# Minibinder mutants against a DUF4442 domain-containing protein

The target was a DUF4442 domain-containing protein from Myxococcota.

Target sequence: MRLSQALPNWIPLKLDLSRFGESNPIREVWDRLSGLPGGTIIFSRFLGMLAPYSGTIKAHVVELRHGYARVLMEDRRAVRNHLDSVHAIALINLAEITTGVAMMYGIPDDARGILRGLSIEYLKKARGTIQGECHVDPPDSNEKRAYTVEAVLTDTNGELVARAKADWLIGPKR

Starting binder: SIEEEIEELRAAGKLSFEKFVDLIAKYLGENPDDDEAYQQVFDIIEENSDDPLELVYLYLEAAGEMSKYTGYNFNQ

Backbone model:
């Protein structure tokens, strides 16, 4: 349901969404929010609305810039397996989010990306808040090409719990 | 609660964009360092919208108004 449908007499005096976020929603929204109070929380909720399945792990993007992302996932009951550790699927979803935002933030306005492959190596039982971290060199053109992007997942002690590779295909829009 | 205030205005036919933004700005301005307050505001917006950019835009409008309220809790 849209706000205009839920709020009688709603007149969006300053709601002109025609061009905001149209070119690169990840970069444009982050750049507007990250310096504001609660901005990383707001961005992370926006991301979960764009990708509702990924929103279920409630990832918190705490740092995002050209070529780098750092993302946290809390060890909530909803992301645990039957052995009281963080679920393997939640971990690979964190890795997908981490590599995805790092790459998408940096690609040109006339480029788009699609995930083509995703793999992960589980190295240690994951408990507590898990950090995903990604360094990437995003392309500065829309030439169609695949990029292998790596994420490392660490626990609160800084110990590596998993290592993931995402295969992002970058190319021209449409 | 902010949810009760919103519903009272809606039931009275007095809920507008400006009033909604002002209520959110007041709530966040009174709780500027409380991460849970931001989560609660988004729960409210998300219940009333499935458009991710509308959520961002409403926050940006509210953030522009927060300064009216941010000193309120520190001076009491």
């Amino acid at each position: 349901m849209r706000l205009s449908q839920a709020l009688p007499n709603w007149i969006p005096l300053k709601l002109d969404l025609s061009r905001f976020g149209e070119s690169n929603p990840i970069r444009e929204v982050w750049d507007r929010l990250s310096g504001l109070p609660g901005g990383t929380i707001i961005f992370s909720r926006f991301l979960g609305m764009l990708a509702p399945y990924s929103g279920t792990i409630k990832a918190h993007v705490v740092e995002l810039r050209h070529g780098y992302a750092r993302v946290l996932m809390e060890d909530r009951r909803a992301v645990r397996n039957h052995l009281d550790s963080v679920h393997a699927i939640a971990l690979i979803n964190l890795a997908e989010i981490t590599t995805g935002v790092a790459m998408m933030y940096g690609i040109p306005d006339d480029a788009r990306g699609i995930l083509r492959g995703l793999s992960i190596e589980y190295l240690k039982k994951a408990r507590g808040t898990i950090q995903g971290e990604c360094h990437v060199d995003p392309p500065d053109s829309n030439e169609k090409r695949a990029y292998t992007v790596e994420a490392v997942l660490t626990d609160t002690n800084g110990e590596l719990v998993a290592r993931a590779k995402a295969d992002w295909l970058i190319g021209p829009k449409r | 609660s902010i949810e009760e205030e919103i519903e009272e205005l809606r039931a009275a036919g007095k809920l507008s964009f400006e009033k909604f933004v002002d209520l959110i700005a007041k709530y966040l301005g009174e709780n500027p360092d409380d991460d849970e307050a931001y989560q609660q505001v988004f729960d409210i917006i998300e219940e009333n919208s499935d458009d991710p950019l509308e959520l961002v835009y409403l926050y940006l409008e509210a953030a522009g108004e927060m300064s009216k309220y941010t000193g309120y809790n520190f001076n009491q």

All structures and binding outcomes described here are computational predictions, and none was measured.

## Helix 2, helix 3 and the adjoining loop

Changing binder Phe17 to Pro gave a poorer predicted binder than the starting design, which remained the incumbent. In helix 2, the phenylalanine had only grazed target Trp10, Ile11 and Leu13. Proline rested against target Leu7 and Trp10, and a few contacts formed elsewhere, but binder Tyr57 lost its packing against target Leu15. Proline restricts the backbone and may have shifted the helix, although the contacts offered no clear explanation.

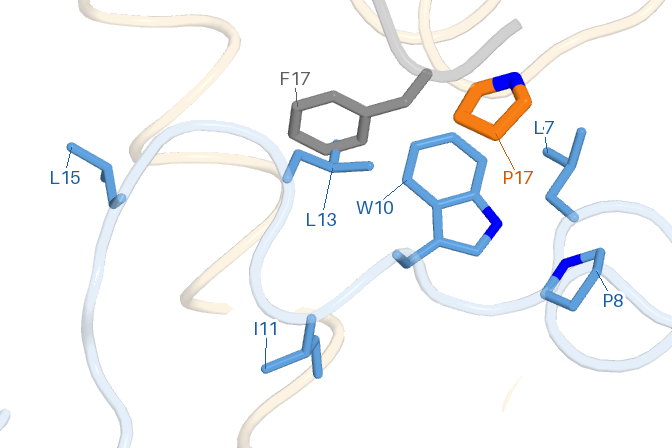
Binder Phe17 to Pro, with the old side chain in gray, the new one in orange, and target residues including Leu7, Trp10, Ile11 and Leu13 in blue. In every panel, a dashed line is a polar contact in that particular model; the description keeps to bonds found in a majority of the models.

The mutant with Gln39 to Asn was expected to be a stronger binder and became the incumbent. The glutamine, in helix 3, had packed against target Ile41 and hydrogen-bonded to target Arg45 through both backbone and side chain. Asparagine kept the bonds to Arg45 and gave up Ile41. A shorter amide may hold the arginine at less cost in flexibility, but no new contact accounted for the gain.

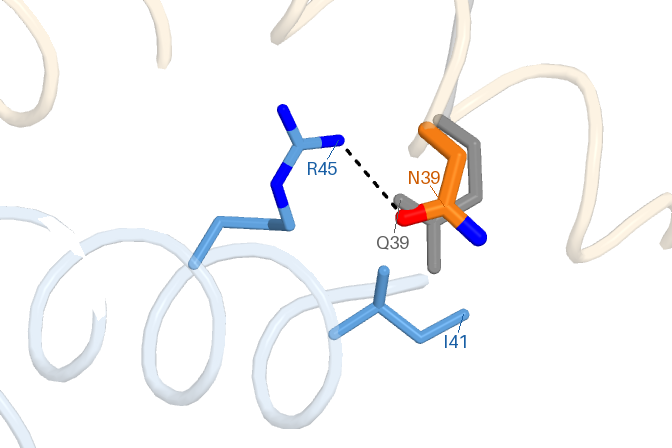
Binder Gln39 to Asn, beside target Ile41 and Arg45.

Ser49 to Val left predicted binding about the same and was not kept. The serine lay against target Leu3 from the loop between helices 3 and 4, whereas valine only brushed target Met49. Binder Phe20 and Asn48 took up contact with Leu3, which may have compensated.

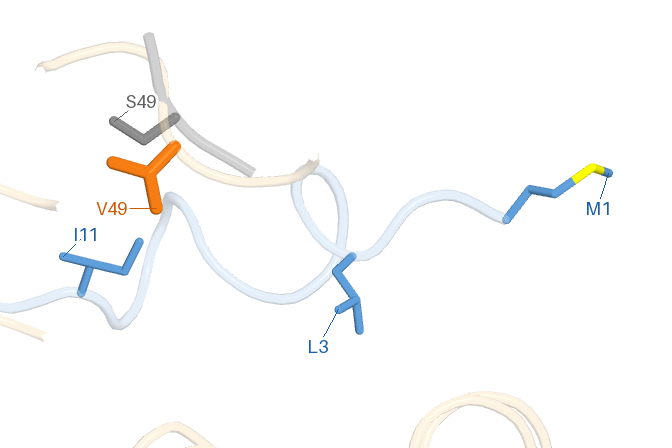
Binder Ser49 to Val, with target Met1, Leu3 and Ile11.

## Position 58 in helix 4

Leu58 to Arg produced a much poorer predicted binder. The leucine had made only marginal contact with target Leu3, and arginine found no consistent partner. Despite some gains elsewhere, helix 4 lost packing along its length: binder Leu53 left target Phe46, binder Val56 left target Phe20, and binder Met66 left target Pro37. This suggested that Leu58 helped to position the helix, a role for which a long, charged side chain would be ill suited.

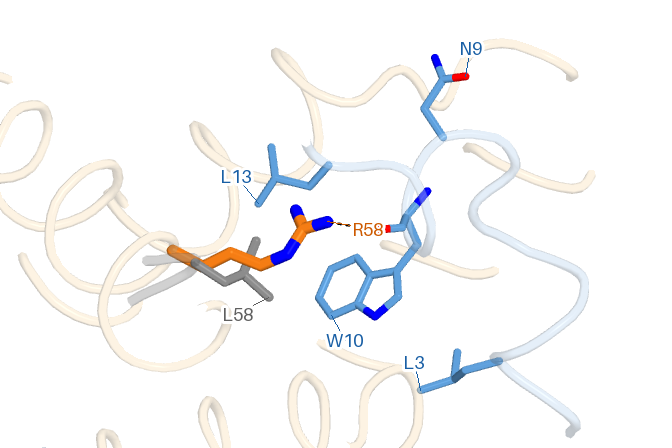
Binder Leu58 to Arg, with target Leu3, Asn9, Trp10 and Leu13.

With Leu58 to Pro, the design was also expected to be a much weaker binder. No reliable bound arrangement emerged, so its contacts could not be assessed. Proline lacks the amide hydrogen needed within a helix and plausibly distorted helix 4. Both substitutions were consistent with a structural role for the leucine, which stayed in the incumbent.

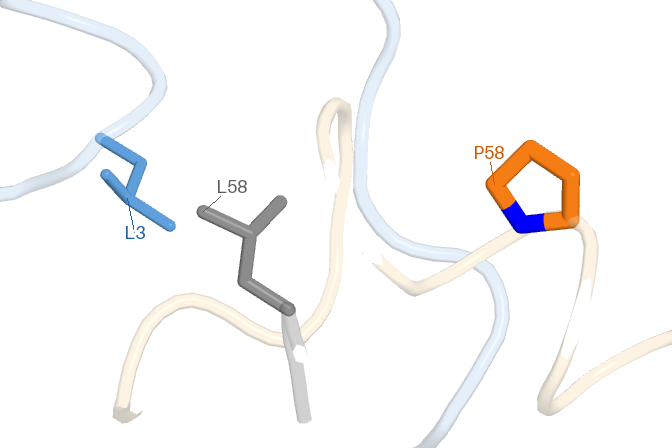
Binder Leu58 to Pro, superimposed on the earlier design's pose, near target Leu3.

## The end of helix 3 and the target's N terminus

Asn48 to Tyr yielded a better predicted binder and joined Asn39 in the incumbent. The asparagine had been only loosely associated with target Met1, Arg2, Leu3, Ala6 and Leu7. Tyrosine packed against Leu3 and Ala6 and made a backbone-to-backbone hydrogen bond with Leu3, while binder Asp50 gained a salt bridge to target Arg2. An aromatic ring probably covered this largely nonpolar segment better than a small amide could.

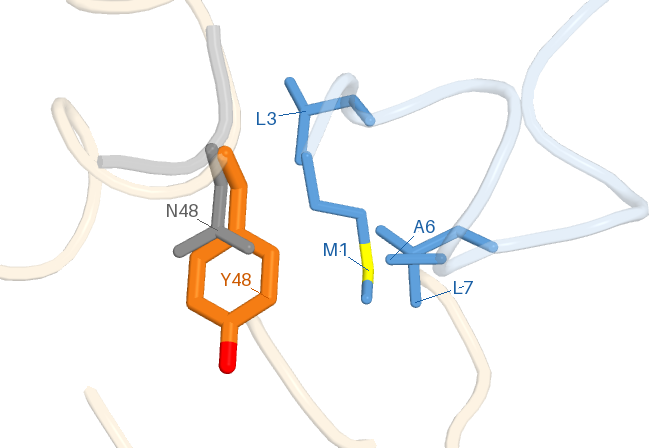
Binder Asn48 to Tyr, with target Met1, Leu3, Ala6 and Leu7.

After Tyr48 to Phe, predicted binding was essentially unchanged, and tyrosine was retained. Phenylalanine still met target Leu3 but exchanged Ala6 for Leu7 and Trp10. The backbone hydrogen bond disappeared, as did the binder's Asp50 salt bridge and its Ser49 contact with Leu3. The ring therefore seemed to matter more than the hydroxyl or these particular polar interactions.

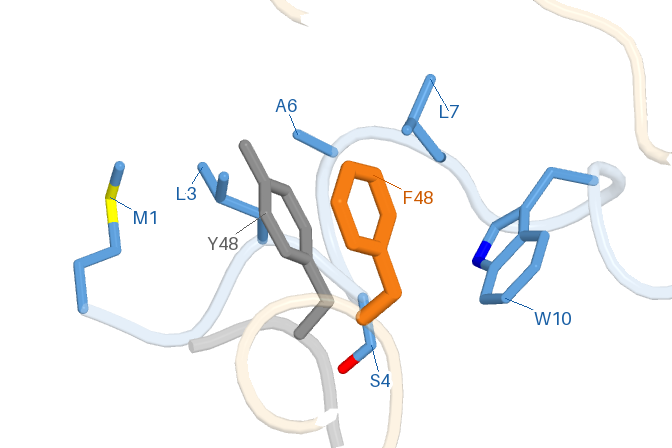
Binder Tyr48 to Phe, with target Leu3, Ala6, Leu7 and Trp10.

## The binding faces of helices 3 and 4

A mutant combining Asn39 to His and Leu60 to Trp was a comparable predicted binder, so the incumbent stood. Histidine preserved the hydrogen bonds to target Arg45 and added packing against Arg45 and Ile41. In helix 4, the leucine had rested on target Arg32 and Leu33, but the bulkier tryptophan only skimmed Arg32 and Leu36. Binder Tyr48 also lost part of its hold on the target's N terminus. The two changes could have been individually neutral or could have offset each other.

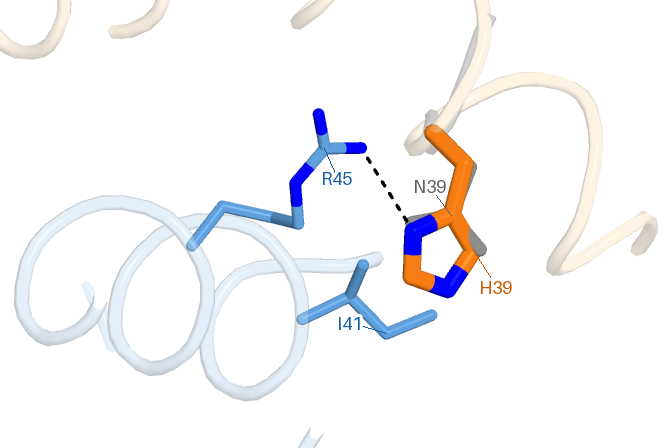
Binder Asn39 to His, beside target Ile41 and Arg45.

Glu54 to Arg was expected to make a weaker binder and was discarded. The glutamate, in helix 4, had packed against target Leu3, whereas arginine reached target Ile11 and Leu13. Binder Leu15 lost target Leu7, and binder Tyr48 moved onto it, giving up Ala6 and the backbone bond to Leu3. Reversing the charge may have been unfavorable against a site bearing several arginines, though the contacts showed only a rearrangement.

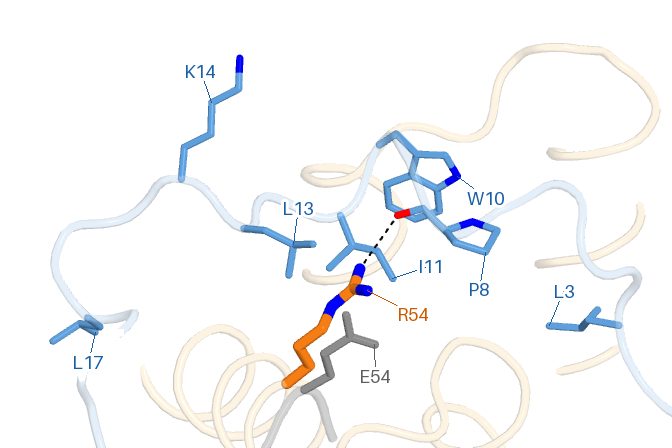
Binder Glu54 to Arg, with target Leu3, Ile11, Leu13 and Lys14.

Predicted binding held about level with Leu53 to Phe, and leucine was kept. Both side chains packed against target Phe20 and Phe46, and the phenylalanine extended to target Pro25 and Val29. Binder Glu46 also picked up target Met49. This hydrophobic patch apparently had room for a ring, but the added coverage brought no predicted advantage.

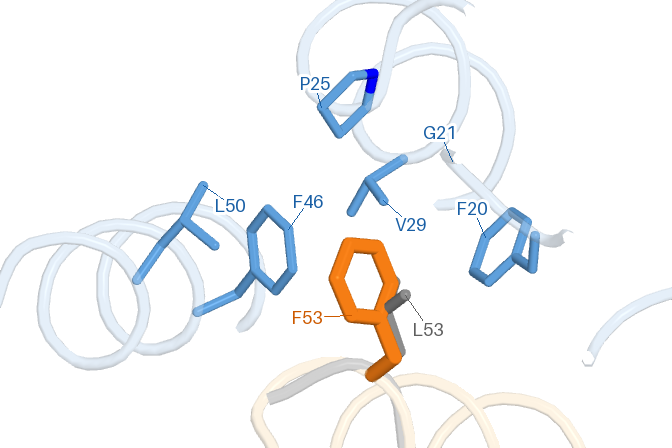
Binder Leu53 to Phe, with target Phe20, Pro25, Val29 and Phe46.

Together, Tyr38 to Ser and Phe42 to Met gave a far poorer predicted binder. The tyrosine had covered target Pro37, Gly38 and Ile41, of which serine retained only Ile41. The phenylalanine had spanned target Ile42, Arg45, Phe46 and Met49, and methionine lost Phe46 and Met49. Removing both rings from helix 3 probably left this surface poorly filled, although the share of each change could not be separated. Neither was kept.

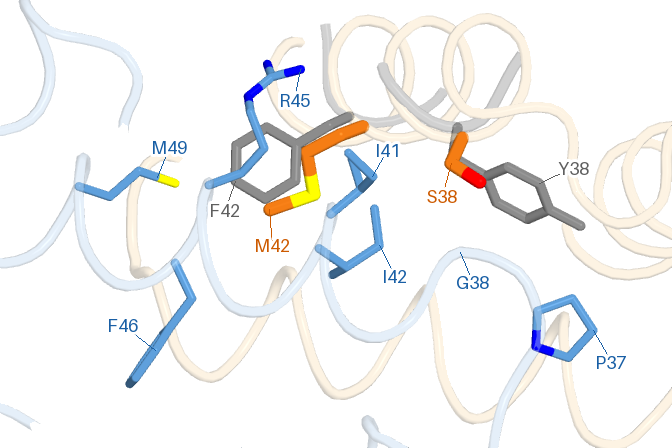
Binder Tyr38 to Ser and Phe42 to Met, with target Pro37, Gly38, Ile41, Ile42, Arg45, Phe46 and Met49.

## The target's Trp10 and Pro37 regions and nearby positions

The pairing of Phe17 to Glu with Tyr48 to Asn was expected to be a much weaker binder than the incumbent. Phe17 had by then settled against target Trp10, which glutamate scarcely reached. Asn48 still contacted target Leu3 but lacked the backbone bond and the packing on Ala6. Binder Leu15 and Ser49 also lost target Leu7 and Leu3, respectively. The mutant undid the earlier gain at position 48 and placed a charge beside nonpolar residues, and both probably contributed.

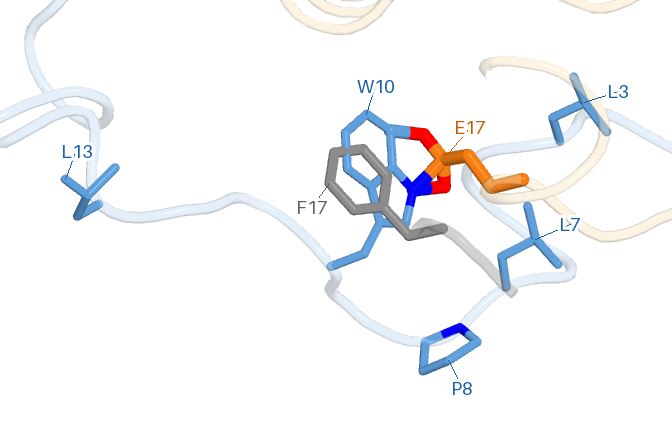
Binder Phe17 to Glu, with target Leu3, Leu7, Trp10 and Leu13.

Leu15 to Ile with Tyr38 to Trp resulted in a much poorer predicted binder. In the loop before helix 2, isoleucine contacted target Trp10 in place of Leu7. Tryptophan kept the tyrosine's contacts with target Pro37, Gly38 and Ile41 and added Ile42, but binder Phe42 lost target Phe46. The larger ring may have displaced helix 3, or the branched isoleucine may have altered the loop. The incumbent was retained.

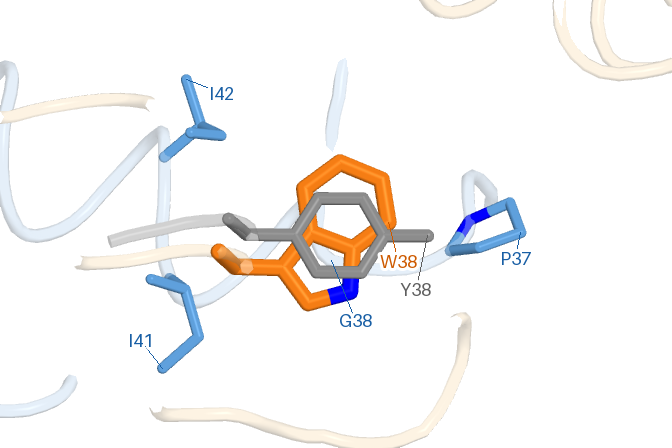
Binder Tyr38 to Trp, with target Pro37, Gly38, Ile41 and Ile42.

Combining Tyr38 to Met and Glu47 to Asn likewise gave a design expected to be a far weaker binder, and it was set aside. Methionine reached the same target residues as tyrosine, and position 47 in helix 3 remained at the fringe of the target's N terminus. Binder Glu46 gained contacts with target Arg2 and Met49, but binder Phe42 lost target Phe46 and binder Met66 lost target Pro37. Every replacement of Tyr38 had coincided with loss of the Phe46 contact, suggesting that the tyrosine helped seat helix 3, although none was tested alone.

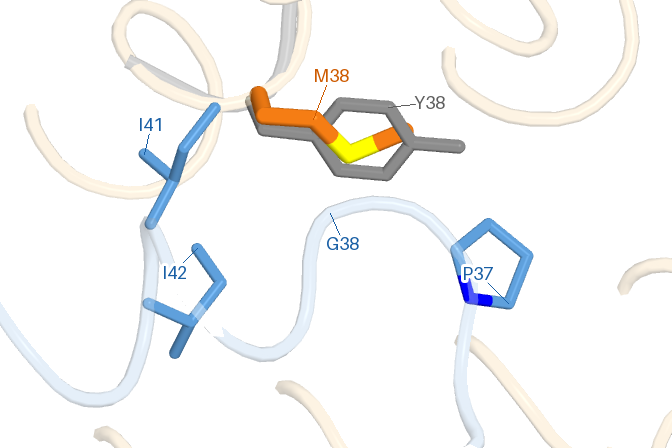
Binder Tyr38 to Met, with target Pro37, Gly38, Ile41 and Ile42.

The mutant carrying Phe17 to Pro and Leu55 to Ile was a better predicted binder and became the incumbent. Proline packed against target Leu13 rather than Trp10, and the isoleucine in helix 4 kept the leucine's contact with target Met49. Binder Asp50 lost its salt bridge to target Arg2, and binder Pro52 lost target Leu50, so the contacts did not explain the improvement. Pro17 alone had been unfavorable in the starting design. Ile55, the presence of Asn39 and Tyr48, or some combination could have made the difference.

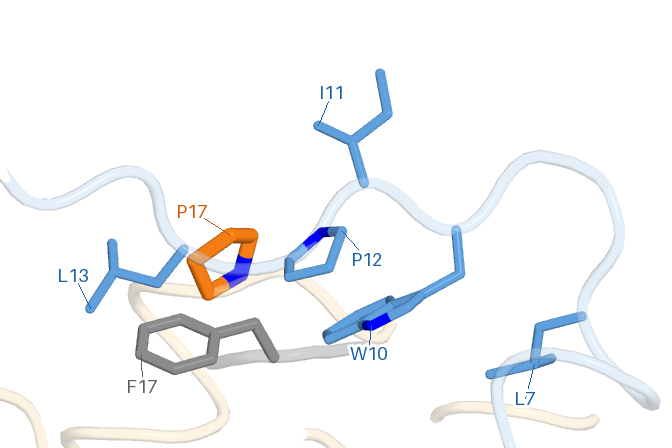
Binder Phe17 to Pro, with target Leu7, Trp10, Ile11, Pro12 and Leu13.

Glu47 to Val made no appreciable difference to predicted binding and was not adopted. The glutamate had only brushed target Met1, Arg2 and Leu3, and valine brushed Met1 alone. Binder Asp50 gained hydrogen bonds to the Met1 backbone and binder Phe20 reached target Leu7, while binder Tyr48 lost target Leu3. Position 47 appeared too peripheral for this change to matter much.

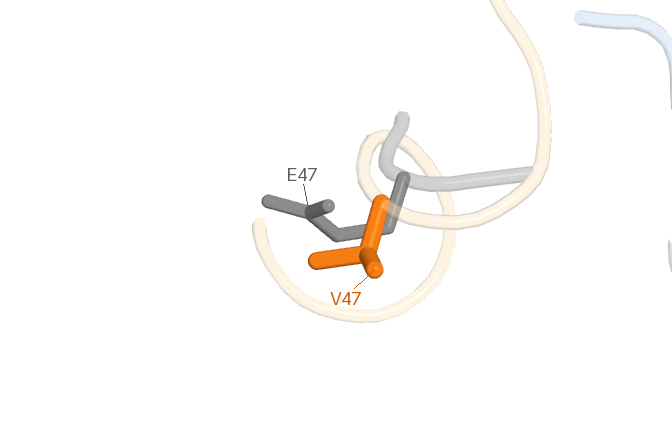
Binder Glu47 to Val, with the earlier binder superimposed on the new pose and no target residue near enough to be drawn.

## The overall interface

The best design carried Phe17 to Pro, Gln39 to Asn, Asn48 to Tyr and Leu55 to Ile. It was expected to be a much stronger binder than the starting design, and its interface was predicted with confidence.

Final binder: SIEEEIEELRAAGKLSPEKFVDLIAKYLGENPDDDEAYNQVFDIIEEYSDDPLEIVYLYLEAAGEMSKYTGYNFNQ

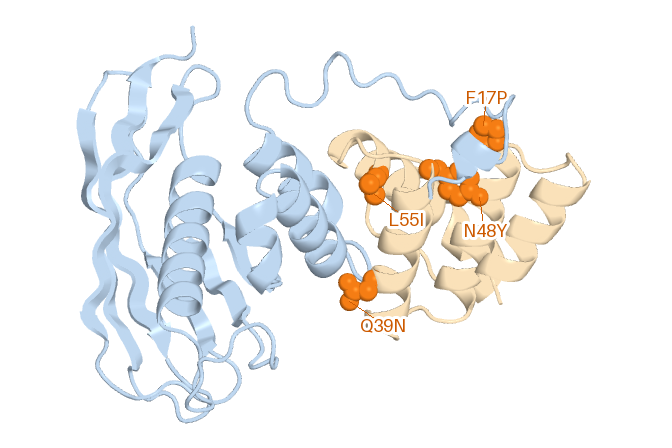
The whole final complex, with the target in pale blue, the binder in pale orange, and side chains that differ from the start as orange spheres.

The predictions favored a broad hydrophobic face built from helices 3 and 4. In helix 3, binder Tyr38 covered target Pro37, Gly38 and Ile41, and binder Phe42 spanned target Ile42, Arg45, Phe46 and Met49. In helix 4, binder Pro52, Leu53, Ile55, Val56, Tyr59 and Leu60 lay across the surface formed by target Phe20, Val29, Leu33, Phe46 and Met49, with either leucine or phenylalanine tolerated at position 53. Several of these positions were never varied, so their importance was inferred from contacts alone.

The main polar partner on the target was Arg45, which formed hydrogen bonds with binder Asn39 and salt bridges with binder Asp43 and Glu46. Asparagine was preferred to glutamine at position 39. Near target Leu3, the predictions favored an aromatic residue at binder position 48, while positions 47 and 49 each tolerated valine. Pro17 and Ile55 were supported only as a pair, in a design that already had Asn39 and Tyr48.

The predictions disfavored arginine or proline at binder position 58, arginine at position 54, and the combination of Glu17 with Asn48. They also disfavored every paired change that replaced Tyr38. Extra contacts were not enough in themselves, and the modelled results favored keeping helices 3 and 4 seated against target Phe46 and its neighbors.